# A minibinder on a bacterial isochorismatase family protein

The starting design was a 72-residue minibinder built largely of strands, set against a bacterial isochorismatase family protein.

Target sequence: MSAPANFNGQLPVIDPNDAVMLLIDHQSGLFQTVNDMPMTALRRHAGALASIATLAGIPVITTASVPQGPNGPLIPEIHANAPHAKYVARRGEINAWHNPEFVKAVEETGRRP

Starting binder: SRRYYLIATLVQRARVDGRDVPSLTVTIRRRDSDDSFDLPVFVGPSLDEDGILTLRVFQDGRINIYRFRLAN

Structure prediction before any mutation:
């Protein structure tokens, strides 16, 4: 049966074996400065993303911006809910994509047999 | 068939009126193309027993719902 090029009533498909979840700068101090959502909701939603990755078998990479300063550490829900997550420390880069270890970690998820 | 690469970033700092203003961002990007979208306000995710991932986002004064099937 042929299908339309753009739609036949089917949802877009994500293959967990071809996916990665990147949880960037989910830090307690930064969450306190977000104005468009309460802190409790932010933590609940970030925790839900981590749990979804665990249930679906999606690799998780986490990273943080200057976690020893006012930004604070990653919220504990992330690694609690996604114990398979790989944390990548940065060397002060504001943009995580400028950190070569972070880039390498992401690229390594794309080299699955 | 096309494949997806779920990327989620939660906090970025943007400069507004001389102050840094953090914003919540969720990005979904296809591994094999440049197609992606940023979801700047994120109400919540869910995953059901049938493998349907739902992302509820607040955009343009309303909640938009994005659904994806997770393959086996």
């Amino acid at each position: 049966m042929s299908a339309p090029a753009n739609f036949n009533g089917q949802l877009p498909v994500i293959d967990p074996n071809d996916a990665v979840m990147l949880l960037i700068d989910h830090q307690s101090g930064l969450f306190q400065t977000v104005n468009d959502m309460p802190m409790t909701a932010l933590r609940r939603h970030a925790g839900a993303l981590a749990s979804i990755a665990t249930l679906a078998g999606i690799p998780v990479i986490t990273t943080a911006s200057v976690p020893q300063g006012p930004n604070g550490p990653l919220i504990p829900e992330i690694h609690a809910n996604a114990p398979h997550a790989k944390y990548v420390a940065r060397r002060g880069e504001i943009n995580a994509w400028h950190n070569p270890e972070f880039v390498k970690a992401v690229e390594e998820t794309g080299r699955r047999p | 068939s096309r494949r997806y690469y779920l990327i989620a970033t939660l906090v970025q700092r943007a400069r507004v009126d001389g102050r840094d203003v953090p914003s919540l961002t969720v990005t979904i990007r296809r591994r094999d193309s440049d197609d992606s979208f940023d979801l700047p306000v994120f109400v919540g995710p869910s995953l059901d027993e049938d493998g349907i991932l739902t992302l509820r986002v607040f955009q343009d004064g309303r909640i938009n719902i994005y659904r994806f099937r997770l393959a086996n």

The binder's last strand ran alongside a loop near the target's N-terminus, with R69 and A71 hydrogen-bonding backbone to backbone across the target's P12 to I14 stretch. Binder F42, P45, L47 and L53 covered the target helix bearing H45, A48, L49 and I52. Elsewhere, binder V11 lay on target L30 and F31, and binder R31 formed a salt bridge with target D18.

All the structures and binding effects here were computed, not measured, and may be mistaken. Each variant was made from the incumbent, the best design up to that point, and judged against it.

## The patches around target I52 and I14

Carrying L53E, the binder was predicted to bind far more weakly than the starting design. L53, in the seventh strand, had rested on target I52, and with glutamate there the complex could not be placed reliably. Presumably a carboxylate was a poor partner for that hydrocarbon surface.

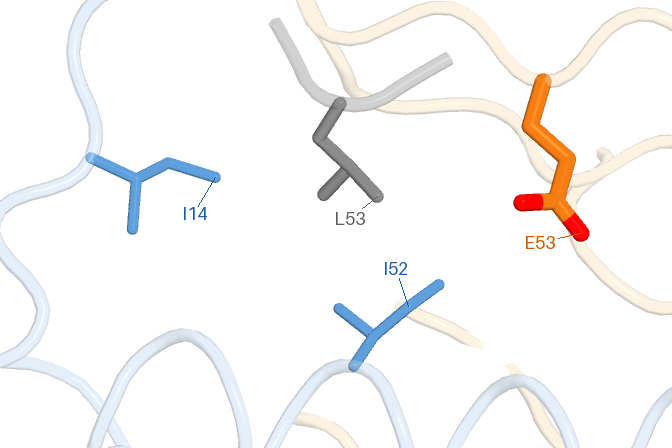
Binder L53E laid onto the earlier pose near target I14 and I52, with the old side chain gray, the new one orange and target residues blue. Throughout, dashed lines are the polar contacts of just the one model drawn; the text follows the consensus of the predictions, so the two can differ.

The F68L variant's predicted affinity fell steeply. F68, in the last strand, had covered target P12 and I14, and the leucine version found no dependable binding mode. Since leucine is also hydrophobic, I suspect the size and flat face of the ring mattered. The starting design remained the incumbent.

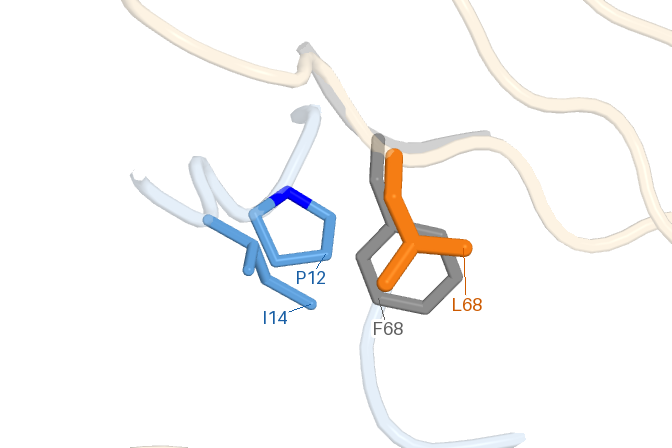
Binder F68L with target P12 and I14.

## The first strand and its flanking loops

In modelled binding, the variant combining R2P and L6I was improved, and it became the incumbent. Binder R2 had only grazed target V13, whereas P2 sat against A19, V20 and T109. Binder L6 had brushed target V20 and L22, whereas I6 hydrogen-bonded to both through its backbone and packed against M21.

The pose shifted. Binder Y4 gained backbone bonds to target D18 and V20 and leaned on A19, while binder V11 left target F31. In effect, the binder's first strand now paired with a target strand. Isoleucine's β-branching favors an extended backbone and may have helped, but the two swaps shared the credit.

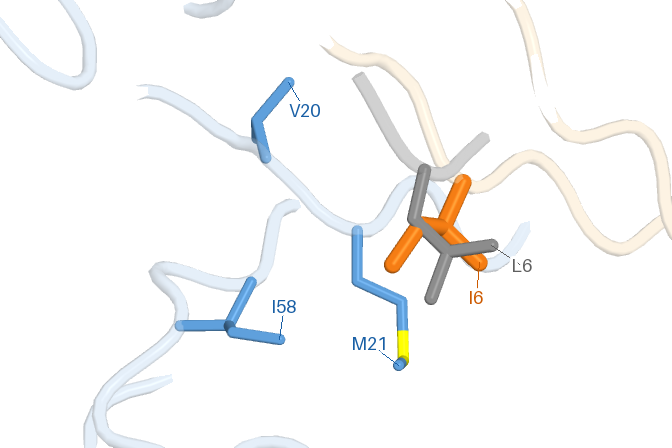
Binder L6I with target V20, M21 and I58.

R13T left the binder, by prediction, holding the target about as well as before. Neither arginine nor threonine at this loop position kept a lasting contact. A hydrogen bond from binder T9 to the backbone of target I24 disappeared at no evident cost, and the swap was not kept.

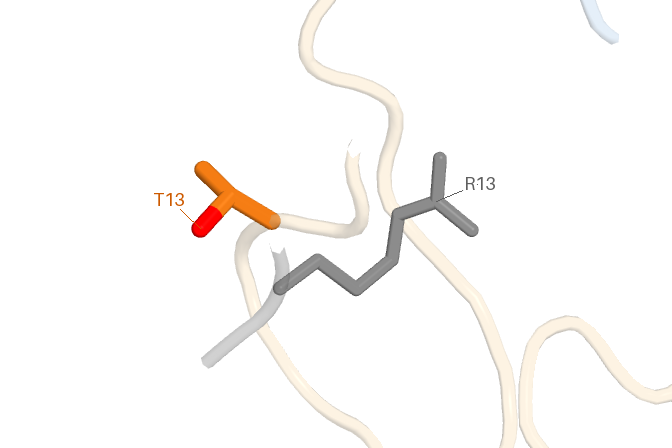
Binder R13T, with the old binder laid onto the new pose and no target residue near enough to draw.

## Strands six to eight

I'd call G44H a loser for predicted binding. Binder G44, in the sixth strand, had just skimmed target H45, and the histidine found no steady partner. Binder R3 picked up target D18, but F37 and Y66 came off target N6, and R67 off target P4. Perhaps a side chain here unsettled the sheet, though the local contacts did not explain those distant losses.

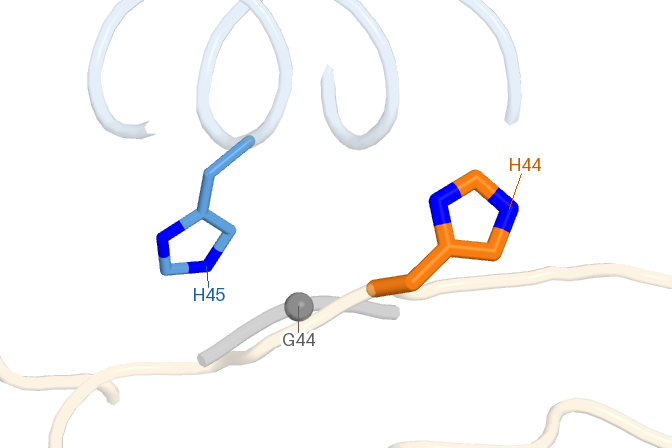
Binder G44H with target H45.

With I52L, computed binding went down. Both side chains, in the binder's seventh strand, packed on target L11, and the only other difference was that binder R69 replaced R67 against that same leucine. The contacts said little about why; isoleucine's shape or strand preference may have suited the site better. Neither G44H nor I52L was carried forward.

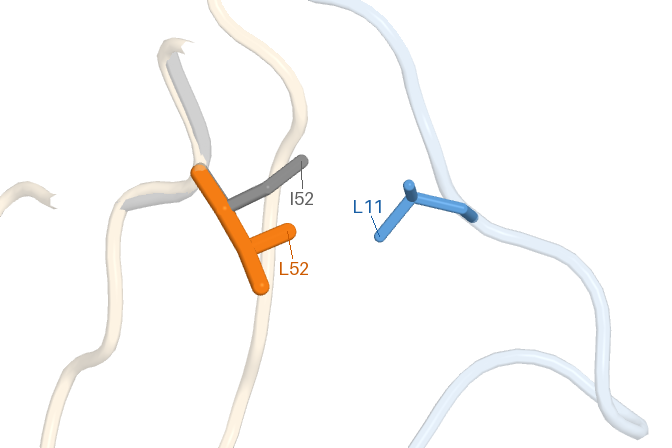
Binder I52L with target L11.

Carrying A71Y, the binder was essentially unchanged in predicted binding. A71, in the C-terminal tail, had made a backbone hydrogen bond with target I14. The tyrosine gave that up and lay on target A56, while binder L47 reached target L55. This looked like an even trade of hydrogen bonding for packing, and the incumbent stood.

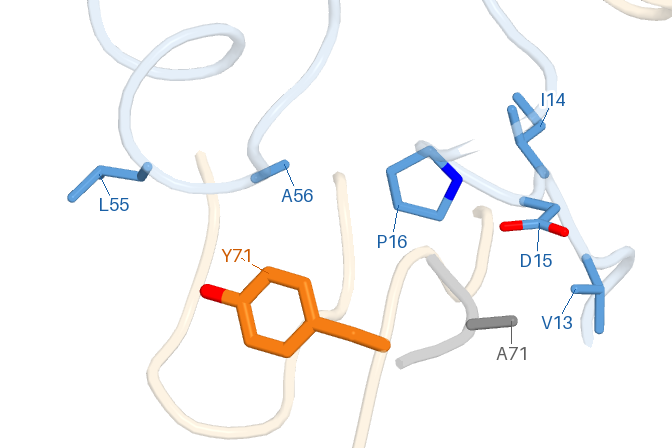
Binder A71Y with target V13, I14, D15, P16, L55 and A56.

The L53H and R69F variant's expected affinity dropped sharply, and it was discarded. Binder L53 had packed on target I52, while binder R69 had bonded to the backbone of target P12 and I14 and lain against V13. No trustworthy pose emerged after the swaps. Putting another polar residue at 53 was a plausible cause, but I could not separate it from the change at 69.

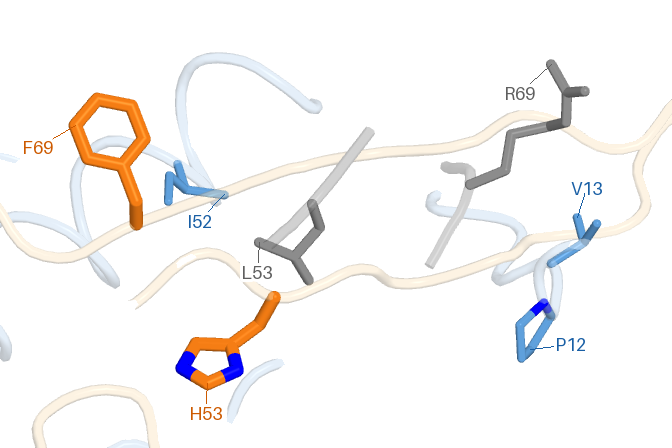
Binder R69F and L53H laid onto the earlier pose, with target P12, V13 and I52.

## Loops and strands across the binding face

As for modelled binding, the R13W variant was level with the incumbent and was not adopted. Even a large indole found no stable hold from this loop. Binder R3 gained target D18, while binder Y4, Y5 and T9 lost contacts with target A19, W97 and I24, respectively. Position 13 seemed to lie outside the working interface.

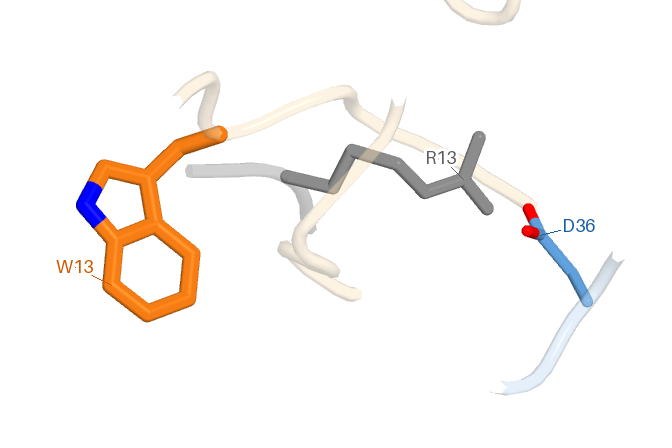
Binder R13W with target D36.

R69N was predicted to make the binder grip the target much more weakly, and it was dropped. The asparagine retained arginine's backbone bonds to target P12 and I14 and its packing on V13. The losses came earlier in the same strand: binder I65 lost its backbone bond to target A5, Y66 its packing on A5, and R67 its packing on P4. Asparagine is a poor strand former and may have loosened this edge.

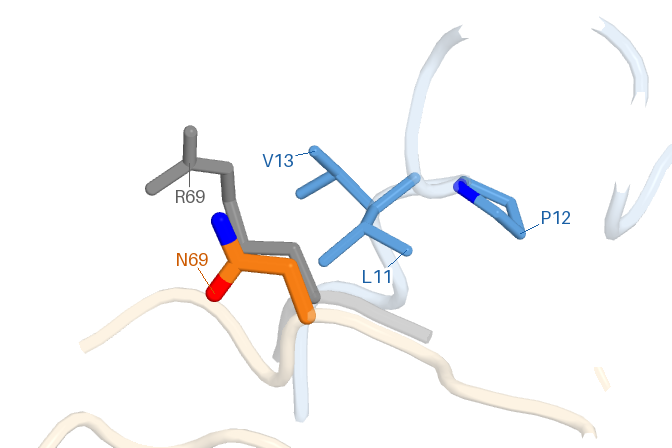
Binder R69N with target L11, P12 and V13.

I'd count I28L as a loss for computed binding, so the incumbent stayed. In the binder's fourth strand, either residue made only glancing contact with target I14. Binder R3 and L24 gained packing on target D18 and H26, but binder Y4 lost both target A19 and its backbone bond to V20, and F37 left target N6. The effect was probably indirect, through the way this side chain supported the binder's fold.

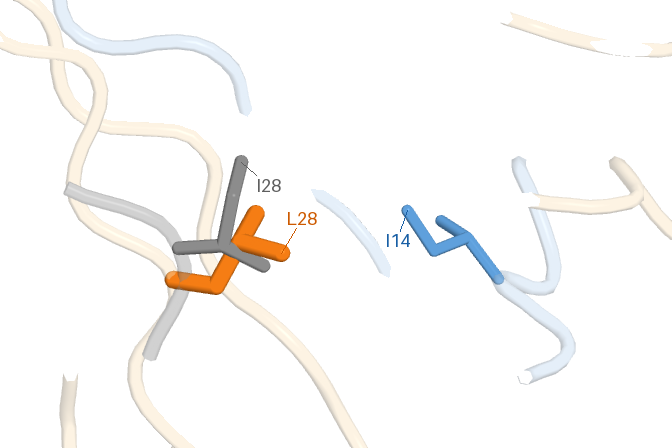
Binder I28L with target I14.

With L24I and L53R together, predicted binding went down a long way, and the pair was rejected. Binder L24, in the fourth strand, had lightly touched target H26, L42 and H45, and binder L53 had sat on target I52. The variant could not be docked with any certainty. A charge at 53 was the natural suspect, though this pairing said nothing about L24I alone.

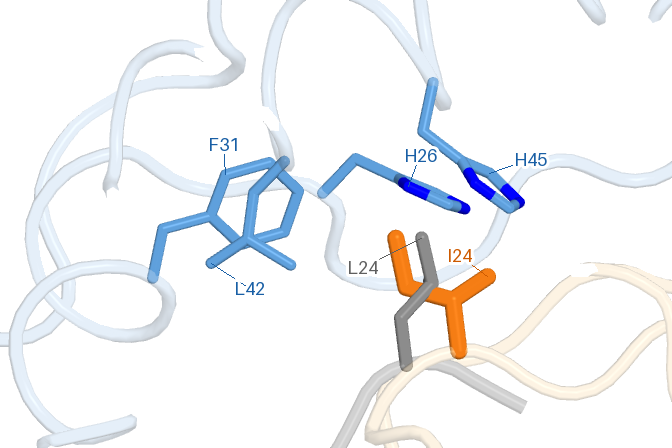
Binder L24I with target H26, F31, L42 and H45.

Carrying P2K and R13I, the binder was about equal to the incumbent in modelled binding, and neither swap was kept. The proline's packing on target A19, V20 and T109 gave way to a faint lysine contact with G110. Position 13 again had no steady partner, and binder L24 settled onto target H26. The proline's contacts therefore seemed dispensable, at least in this combination.

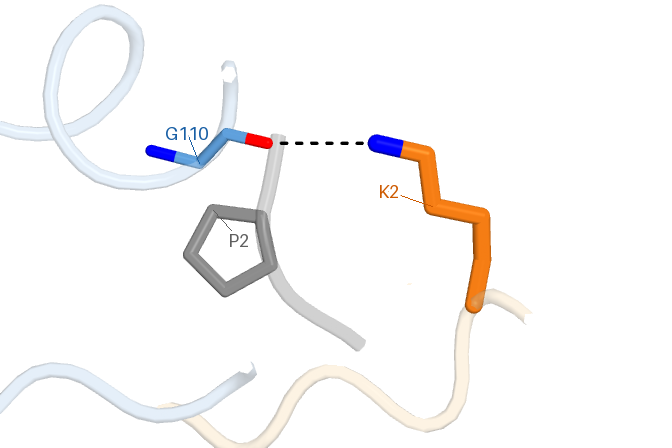
Binder P2K with target G110, the old binder laid onto the new pose.

The L53N variant's predicted affinity decreased greatly, leaving the incumbent in place. With the leucine gone from target I52, there was once more no credible pose. Asparagine is neutral and close to leucine in size, so charge or bulk alone could not account for the pattern at 53. Every replacement had been polar, which suggested a need for a nonpolar side chain.

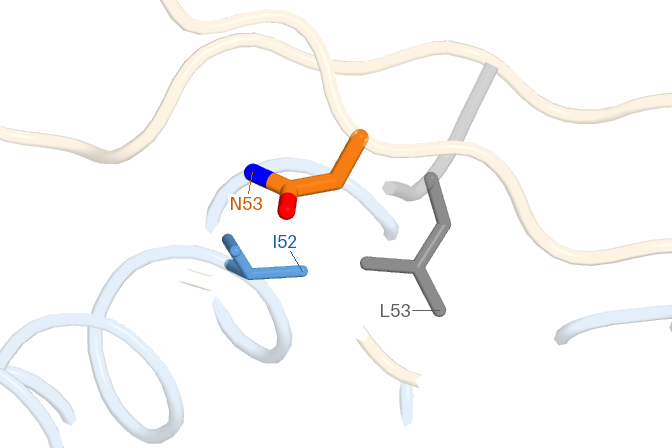
Binder L53N laid onto the earlier pose, with target I52.

## The rim and the fourth strand

For computed binding, the variant with Q12M and N64E was improved, and it took over as incumbent. Binder loop position 12 had no persistent contact before or after. In the last strand, N64 had had none either, and E64 only brushed target A5. Binder Y4 gained packing on target D15 and F42 on target H45, while Y5 left target W97. The swapped residues' own contacts did not explain the gain, and neither could be singled out.

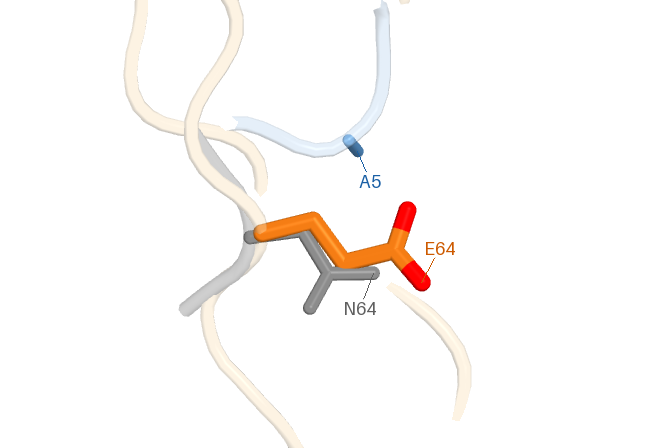
Binder N64E with target A5.

L24I, now on its own, was predicted to make the binder hold the target better, and it was carried forward. The leucine had packed on target L42, while the isoleucine also engaged H26 and A46. Binder L10 gained a backbone bond to target I24 and packing on H26, and binder M12 reached target L30. In exchange, binder T9 lost its bond to target I24, L10 left V34, and P22 left T33.

The branched side chain apparently fitted this recess better and let the strand pairing extend. That also pointed to L53R as the likely trouble in the earlier double swap.

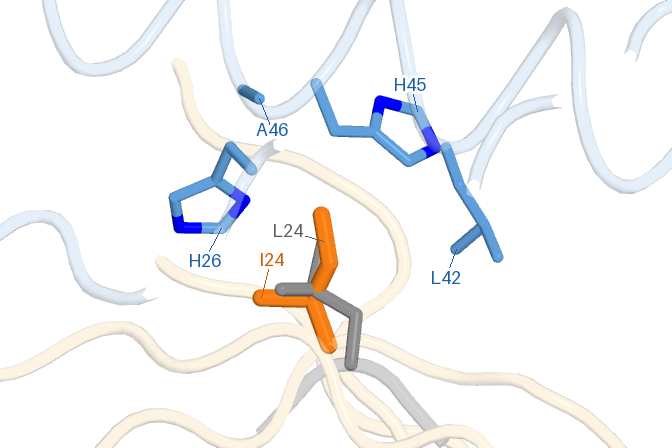
Binder L24I with target H26, L42, H45 and A46.

I'd call S23A a winner for predicted binding, and it became the next incumbent. Serine and alanine at this fourth-strand position both barely reached target L42, and no other contact changed. Removing a hydroxyl beside a hydrophobic patch may have helped, but the contacts offered no explanation.

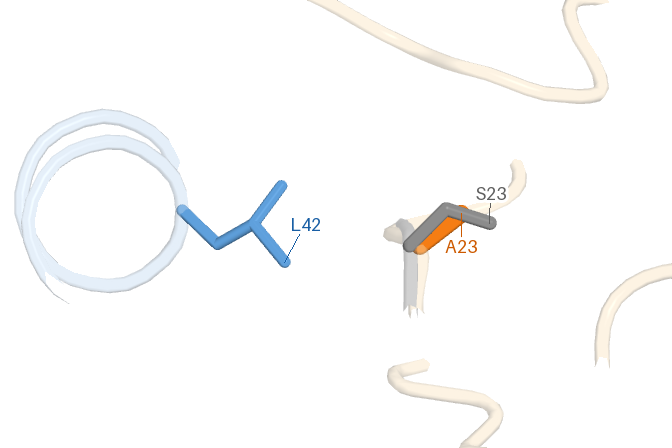
Binder S23A with target L42.

With S1G and L39P, expected binding went down heavily, and the incumbent was retained. Binder S1 had packed on target E107 and bonded to its backbone, whereas glycine only skimmed D18, E107 and T109. Position 39, in the binder's fifth strand, had no steady contact either way, but nearby F37 came off target N6. Proline lacks an amide hydrogen and could have disrupted that strand, though the lost N-terminal contact may equally have contributed.

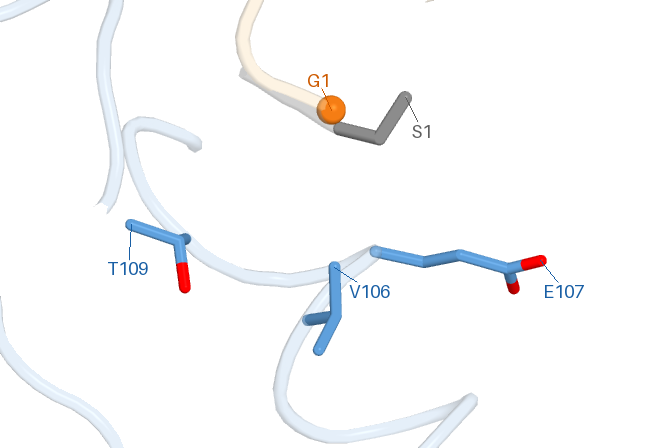
Binder S1G with target V106, E107 and T109.

## What this target wants from a binder

The best design carried R2P, L6I, Q12M, S23A, L24I and N64E. It was predicted to bind far better than the start, with a confidently modelled interface.

Final binder: SPRYYIIATLVMRARVDGRDVPAITVTIRRRDSDDSFDLPVFVGPSLDEDGILTLRVFQDGRIEIYRFRLAN

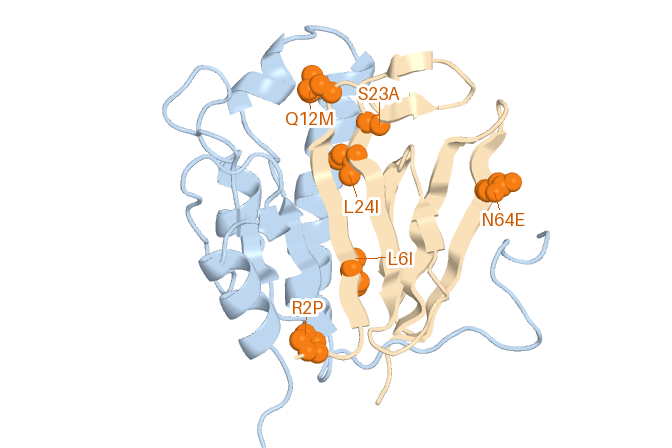
The final complex, with the target pale blue, the binder pale orange and the side chains that differ from the start as orange spheres.

The predictions favored a binder that offers backbone hydrogen bonds along two strands. Binder residues 3 to 10 paired with target D18, V20, L22 and I24, while binder I65, R69 and A71 bonded to target A5, P12 and I14. Residues comfortable in a strand seemed to suit these edges, with isoleucine at 6 in the best design and arginine much preferred to asparagine at 69.

For packing, the predictions favored leucine at binder 53 against target I52, phenylalanine at 68 over target P12 and I14, and isoleucine at 24 among target H26, L42 and A46. Isoleucine also beat leucine at binder 28 and 52, and the small residues alanine at 23 and glycine at 44 were preferred. Position 13 tolerated varied side chains, and 2 and 71 each accepted the alternative tried.

The models argued against polar or charged residues at binder 53, a smaller side chain at 68 and bulk at 44. Less certainly, since they came together, they argued against glycine at 1 and proline at 39.